# Reading edits at a minibinder interface with a CdiI protein

The surface covered by the binder ran from the target's N-terminal loop along the adjoining helix, taking in an acidic patch and the end of a later helix with its following loop. The target was a CdiI immunity protein domain-containing protein from Actinomycetota, possibly one domain of it. Every structure and binding outcome here was computed, and none was measured.

Target sequence: MRNVDEASELTHFLSVYYGEDFETWWSGLDQYLDDDPPEDQQELIQEIEHVLADRTRTDEQLGDLLESRGFYGYLSDTPGGYRGWLEEIARRVRAHLADA

Starting binder, 89 residues: PSFKELAREFARRLKEEGERRGAKVYLNASLRPRKDGKSYTLFVYFAIRVREKGGSKTSKYFFSADVKSEEEAKEILRELFEEFLRKIQ

The predicted pose of the binder on its target:
Amino acid sequence: MRNVDEASELTHFLSVYYGEDFETWWSGLDQYLDDDPPEDQQELIQEIEHVLADRTRTDEQLGDLLESRGFYGYLSDTPGGYRGWLEEIARRVRAHLADA
Amino acid sequence: PSFKELAREFARRLKEEGERRGAKVYLNASLRPRKDGKSYTLFVYFAIRVREKGGSKTSKYFFSADVKSEEEAKEILRELFEEFLRKIQ
């Protein structure tokens, strides 16, 4: 019997929507917003903000962190790297919740 | 079967059991070679979403370990599958 750990919402988001080949940096987010409930979306924002609060993390370190949470990141660079991508995710999720 | 084929089959079976129970099930499993060329990182994510009054509840789990071979990874995945199946009930 193997011990499993309780996973975070960031791990859920990455594993489910970005854990295999994806066509764009945004299609997974669009699916997440359609499929997942608002309370989970709020939790995702909080977790992203916590990760980004460490201003000493390099983009390489952010990539390693995301990979450890199930991210399969292979697309070419986005403007602002992983930090910019995460910032925009948090912004879009917050905007989505405000329109609910 | 390869690790990927086994993971896909287990995902299918877990999702079918979830559907019978009125639950949405997620499974994602990956096996990545480590830079040392001698081992792999096994990552397995599993979740169950059930609708409840006042919203839905998602229980989320993961397992991660370094393994020495694809066969060890498949062995662990089979054990996890049985555990995950029990969680759906």

The binder met this surface with three strands and its second helix. Edits always refer to binder residues, and each trial was compared with the baseline, the best design up to that point.

## Trial 1: Y45F

Y45F was predicted to diminish binding greatly. On strand 2, Y45 had rested against target A7, T11, H12, S15 and V16 and hydrogen-bonded to H12. With phenylalanine, the complex could not be modelled reliably. Only a hydroxyl had been removed, suggesting that the bond to H12 helped locate the binder. The baseline stood.

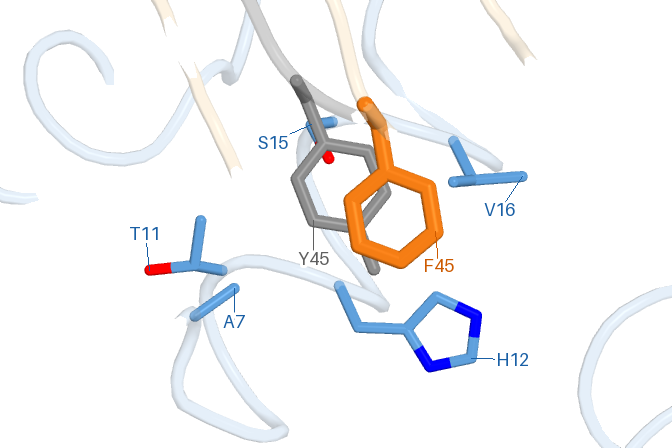
Y45F beside target A7, T11, H12, S15 and V16, with the old side chain gray, the new one orange and target residues blue. The close-ups each come from a single predicted structure, whose polar contacts are dashed; the discussion ignores those that don't recur across predictions.

## Trial 2: F43L

With F43L, the modelled interface improved. The strand 2 phenylalanine had leaned on target R69 and G70, whereas leucine only grazed E67, S68 and G70. Binder R32 lost its salt bridge to target E67 but gained a hydrogen bond to the G70 backbone. Binder R49 reached target P37, and binder F62 traded packing against target D5 and E6 for T11. Perhaps the smaller side chain let the sheet settle better. F43L entered the baseline.

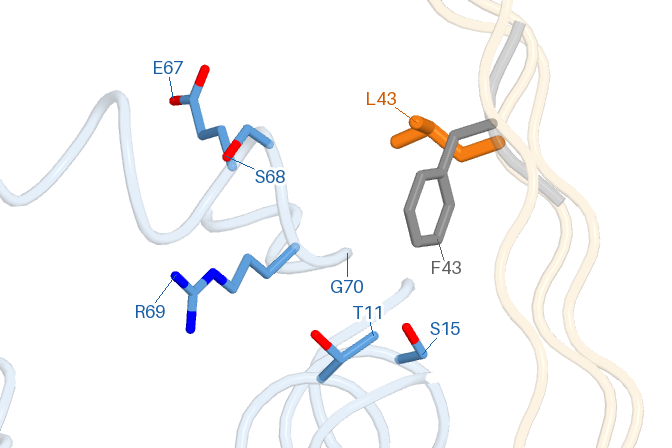
F43L with target T11, S15 and E67 through G70.

## Trial 3: S30Q

Predicted affinity was higher with S30Q. The strand 1 serine had made no lasting contact, but glutamine hydrogen-bonded to the backbones of target G19 and G70 and lay against Y72. Binder N28 also engaged G19, while binder R32 let go of G70 and Y72. Glycines leave their backbone accessible, and the longer amide probably helped by reaching it. The edit was kept.

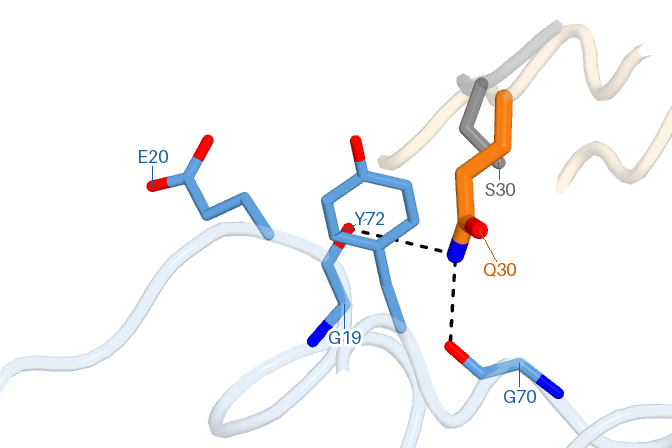
S30Q with target G19, E20, G70 and Y72.

## Trial 4: Y26L, R49K, F63W, E79K

Together, Y26L, R49K, F63W and E79K were far inferior by the score, and no dependable complex emerged. In the baseline, binder Y26 had covered target H12 and V16, R49 had paired with target D36, F63 had met target R2 and V4, and E79 had paired with R2. A lysine facing that arginine could have been repulsive, but no single edit could be blamed. All were discarded.

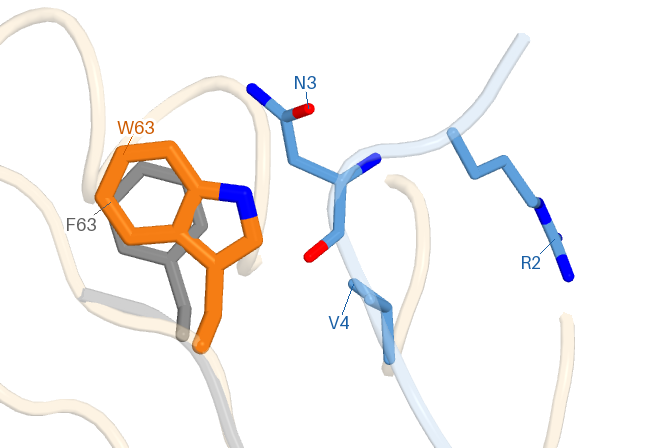
F63W with target R2, N3 and V4.

## Trial 5: R49K

R49K alone lowered predicted affinity. The strand 2 arginine had formed a salt bridge with target D36 and lain against P37; lysine instead hydrogen-bonded to the D35 backbone. Binder N28 lost its bond to target S15, although binder R32 regained its salt bridge to E67. Positive charge seemed insufficient without arginine's reach and broad guanidinium group, so R49 stayed.

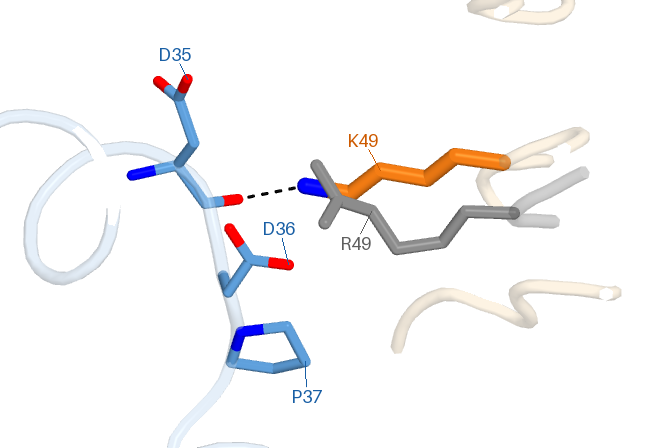
R49K with target D35, D36 and P37.

## Trial 6: Q30F, R49N, Y61N, F62V

The modelled interface deteriorated sharply under Q30F, R49N, Y61N and F62V. F30 touched target G70 but could not make glutamine's hydrogen bonds, and N49 lost hold of D36 and P37. On strand 3, N61 still met target V4, and V62 kept the backbone bond to D5 while leaving S68 and R69. The polar losses were plausible causes, though the trial did not separate them. The baseline was retained.

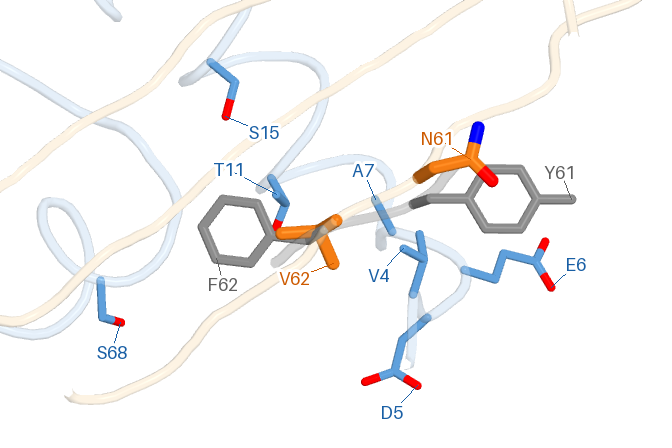
F62V and Y61N with target V4 through A7, T11, S15 and S68.

## Trial 7: D66N

D66N left predicted affinity essentially unchanged. Neither aspartate nor asparagine at this strand 3 position held any persistent contact with the target, which probably explained why removing the charge mattered so little. It was not adopted.

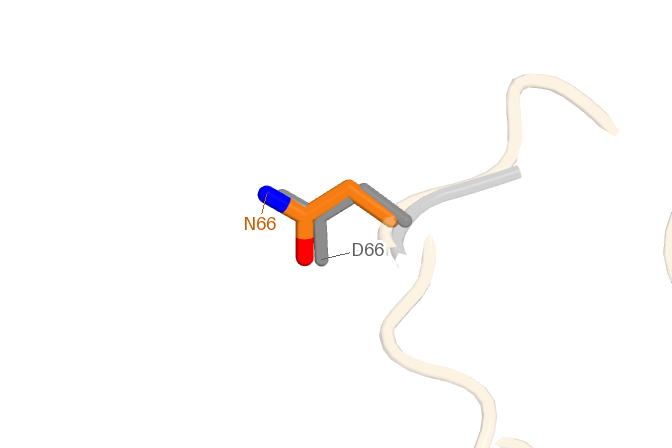
D66N, with no target residue near enough to be drawn.

## Trial 8: G55K

By the score, G55K was level with the baseline. The strand 3 glycine had brushed target E39, but lysine found no lasting partner, and binder N28 lost its bond to target S15. Placing a positive charge near an acidic patch had not been enough to form a salt bridge. Glycine stayed.

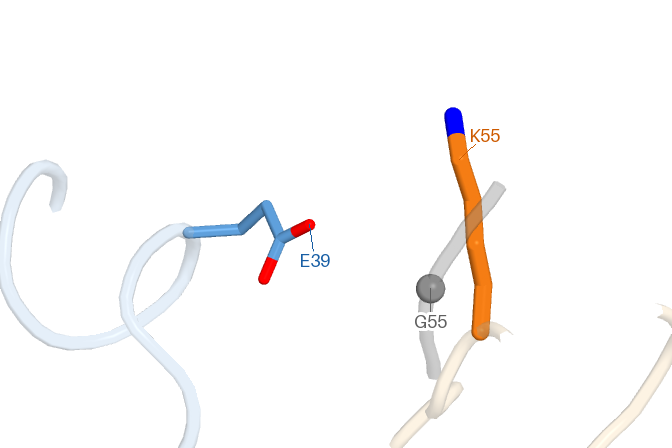
G55K with target E39.

## Trial 9: K60V

K60V was predicted to diminish binding severely. On strand 3, K60 had formed salt bridges with target E9 and E43, lain along A7, S8 and H12, and bonded backbone to backbone with A7. Valine still touched A7, but its backbone bonded to target V4 as the binder moved, and binder F62 lost its backbone bond to D5. The long cationic side chain had apparently helped hold the strand in register. The edit was rejected.

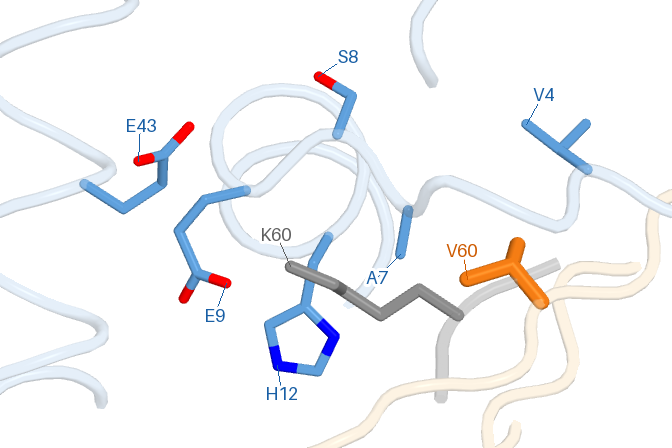
K60V with target V4, A7, S8, E9, H12 and E43.

## Trial 10: K24A, L43V, R49Q, L80M

The combination K24A, L43V, R49Q and L80M was far inferior by the score and yielded no trustworthy placement of the binder. Previously, K24 had skimmed target D35, L43 had skimmed the region around S68, R49 had paired with D36, and L80 had met R2. Removing two positive charges beside the acidic patch may have hurt, but the individual effects remained unknown. None was carried forward.

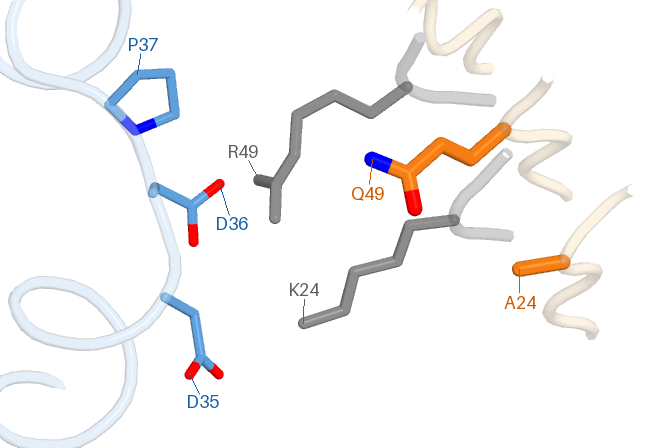
R49Q and K24A with target D35, D36 and P37.

## Trial 11: A11E, A65E, F81Y, E83L

A11E, A65E, F81Y and E83L together were predicted to boost binding. Binder positions 11 and 81, on helices 1 and 2, stayed clear of the target, while E65 on strand 3 just reached target R2. On helix 2, E83 had only grazed target M1, R2 and V4, whereas leucine settled against V4. That hydrophobic pairing was an attractive explanation, although no variant isolated it. All four joined the baseline.

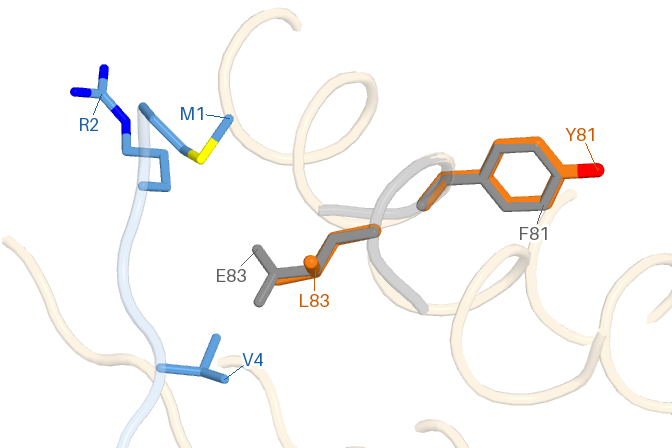
E83L and F81Y with target M1, R2 and V4.

## Trial 12: N28K, Q30N, K60R, E65A

With N28K, Q30N, K60R and E65A, predicted affinity held about steady. K28 met target V16 in place of asparagine's bonds to S15 and G19. The shorter N30 lost its bonds to target G19 and G70, and A65 left R2. However, binder R32 picked up both glycine backbones, and R60 kept the salt bridges to target E9 and E43 while adding D40. Gains may have offset losses. The set was not kept.

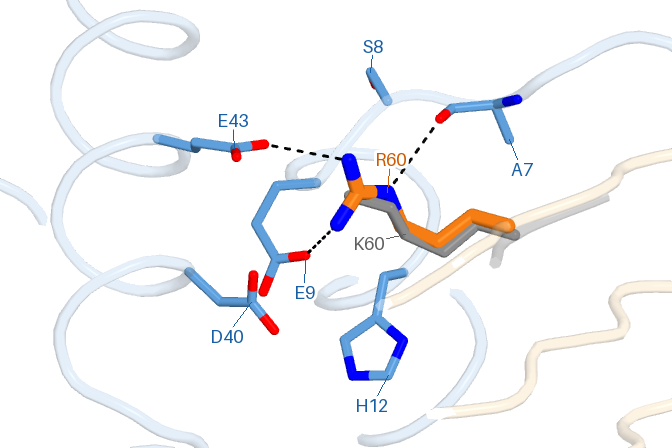
K60R with target A7, S8, E9, H12, D40 and E43.

## Trial 13: R49L

The modelled interface deteriorated with R49L. In this baseline, arginine had formed salt bridges with target D36 and D40 and rested on P37; leucine sustained none of these contacts. Taken with R49K, this suggested that the acidic patch favored both arginine's charge and its shape. R49 remained.

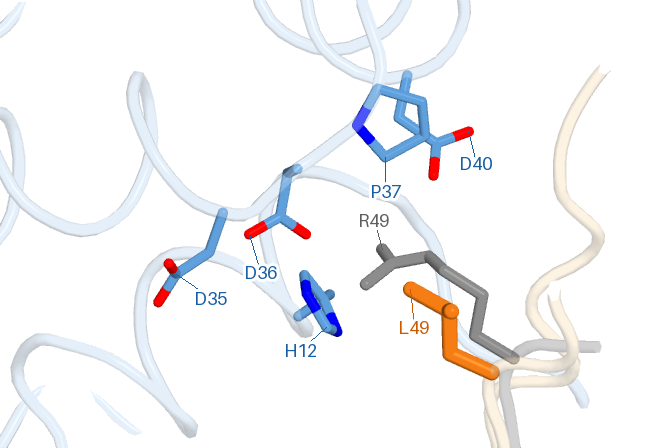
R49L with target H12, D35, D36, P37 and D40.

## Trial 14: Y45H

Y45H scored about the same as the baseline. Histidine covered less of the target, packing against only H12 and S15, but preserved the hydrogen bond to H12. Phenylalanine could not make that bond and had fared far worse, so a polar group on the ring appeared more important than broad coverage. Tyrosine was retained.

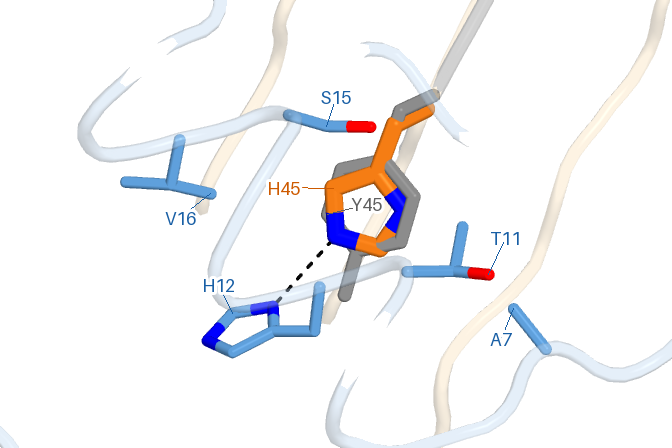
Y45H with target A7, T11, H12, S15 and V16.

## Trial 15: Y61M

Predicted binding was little affected by Y61M. Methionine lay against target V4 as tyrosine had, although binder F84 lost touch with that valine. This strand 3 contact evidently did not require an aromatic ring. The baseline stood.

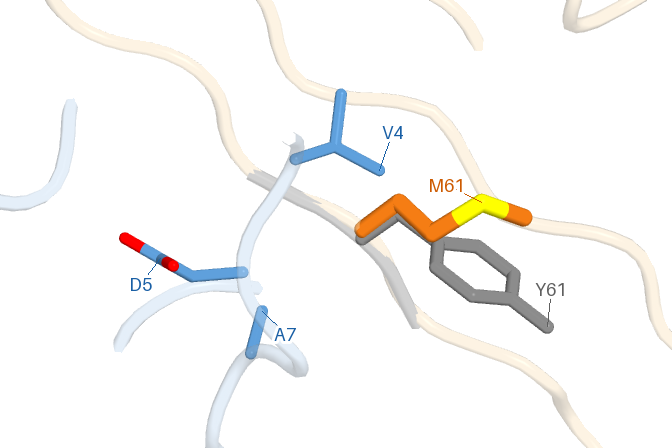
Y61M with target V4, D5 and A7.

## Trial 16: F62I

F62I neither raised nor lowered predicted affinity appreciably. Phenylalanine had contacted target T11, S68 and R69, while isoleucine contacted D5, A7 and T11. The backbone hydrogen bond to target D5 survived, which may have made the change in packing tolerable. The edit was set aside.

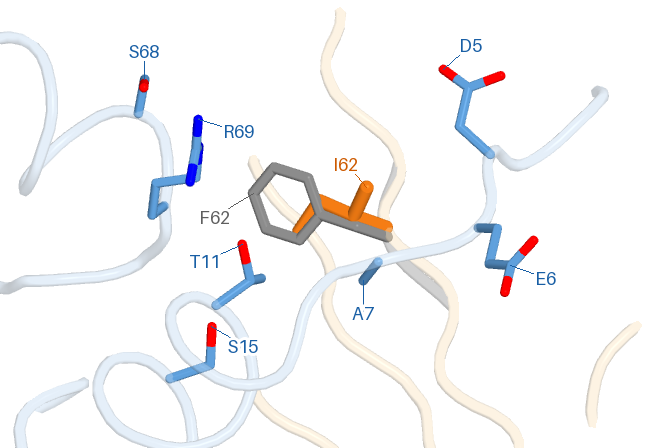
F62I with target D5, E6, A7, T11, S15, S68 and R69.

## Trial 17: F62R

The modelled interface was about as good with F62R. Arginine replaced the ring's packing with a contact to target A7 and a hydrogen bond to the S68 backbone, again preserving the main-chain bond to D5. Tolerance of such different side chains suggested that this position contributed chiefly through its backbone. F62 stayed.

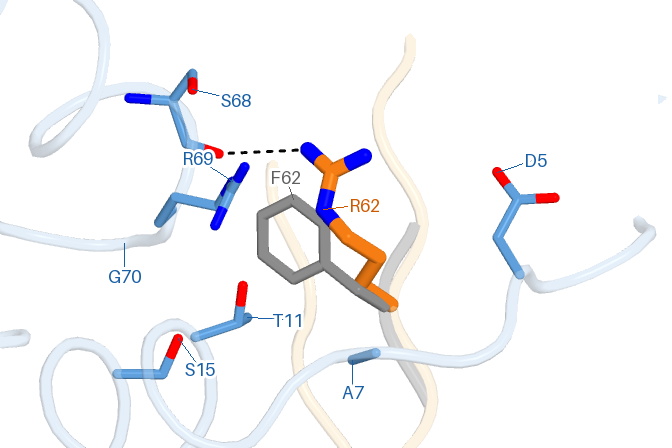
F62R with target D5, A7, T11, S15 and S68 through G70.

## Trial 18: K60E

Predicted affinity was much lower with K60E. Glutamate still touched target A7 but lost the backbone bond to it and the salt bridges to E9 and E43. The binder repositioned, its F62 lost the bond to target D5, and its R49 paired with E9 instead. Repulsion probably contributed, though neutral valine had also fared poorly, pointing to the missing positive charge as the shared cause. The edit was discarded.

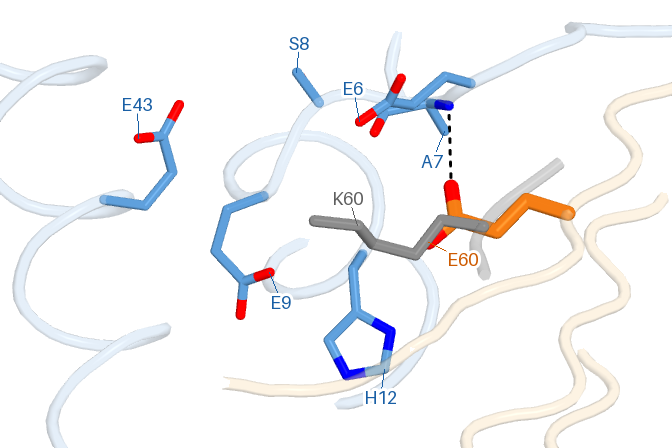
K60E with target E6 through E9, H12 and E43.

## What the predictions favored

The best design was the baseline set in trial 11, carrying A11E, S30Q, F43L, A65E, F81Y and E83L. It was far superior to the start by the score, and its interface was modelled with confidence.

Final binder: PSFKELAREFERRLKEEGERRGAKVYLNAQLRPRKDGKSYTLLVYFAIRVREKGGSKTSKYFFSEDVKSEEEAKEILRELYELFLRKIQ

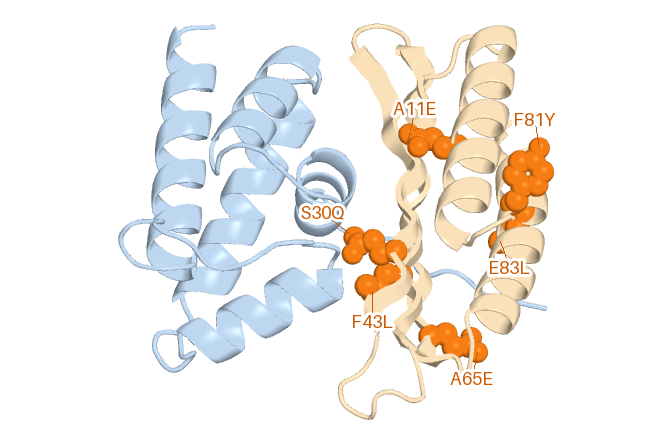
The whole final complex, with the target pale blue, the binder pale orange and side chains that differ from the start as orange spheres.

The predictions favored a binder whose strand 3 paired with the target's N-terminal loop, through the backbones of positions 60 and 62. Position 60 needed a long positive side chain facing target E9 and E43: lysine, or possibly arginine, which was tested only alongside other edits. Position 49 favored arginine facing target D36 and D40, and position 45 a ring able to hydrogen-bond to target H12, either tyrosine or histidine.

Around these anchors, the models preferred leucine over phenylalanine at 43 and glutamine over serine at 30, within reach of the target's G19 and G70 backbones. Nonpolar contact with target V4 and the pairing of binder E79 with target R2 were features of the best design, although their separate contributions were not established. Side chains at 55, 61, 62 and 66 tolerated the single edits tried.

The changes to avoid, by these predictions, were removing or reversing the charge at 60, replacing arginine at 49 even with lysine, and stripping the hydrogen-bonding group from the ring at 45.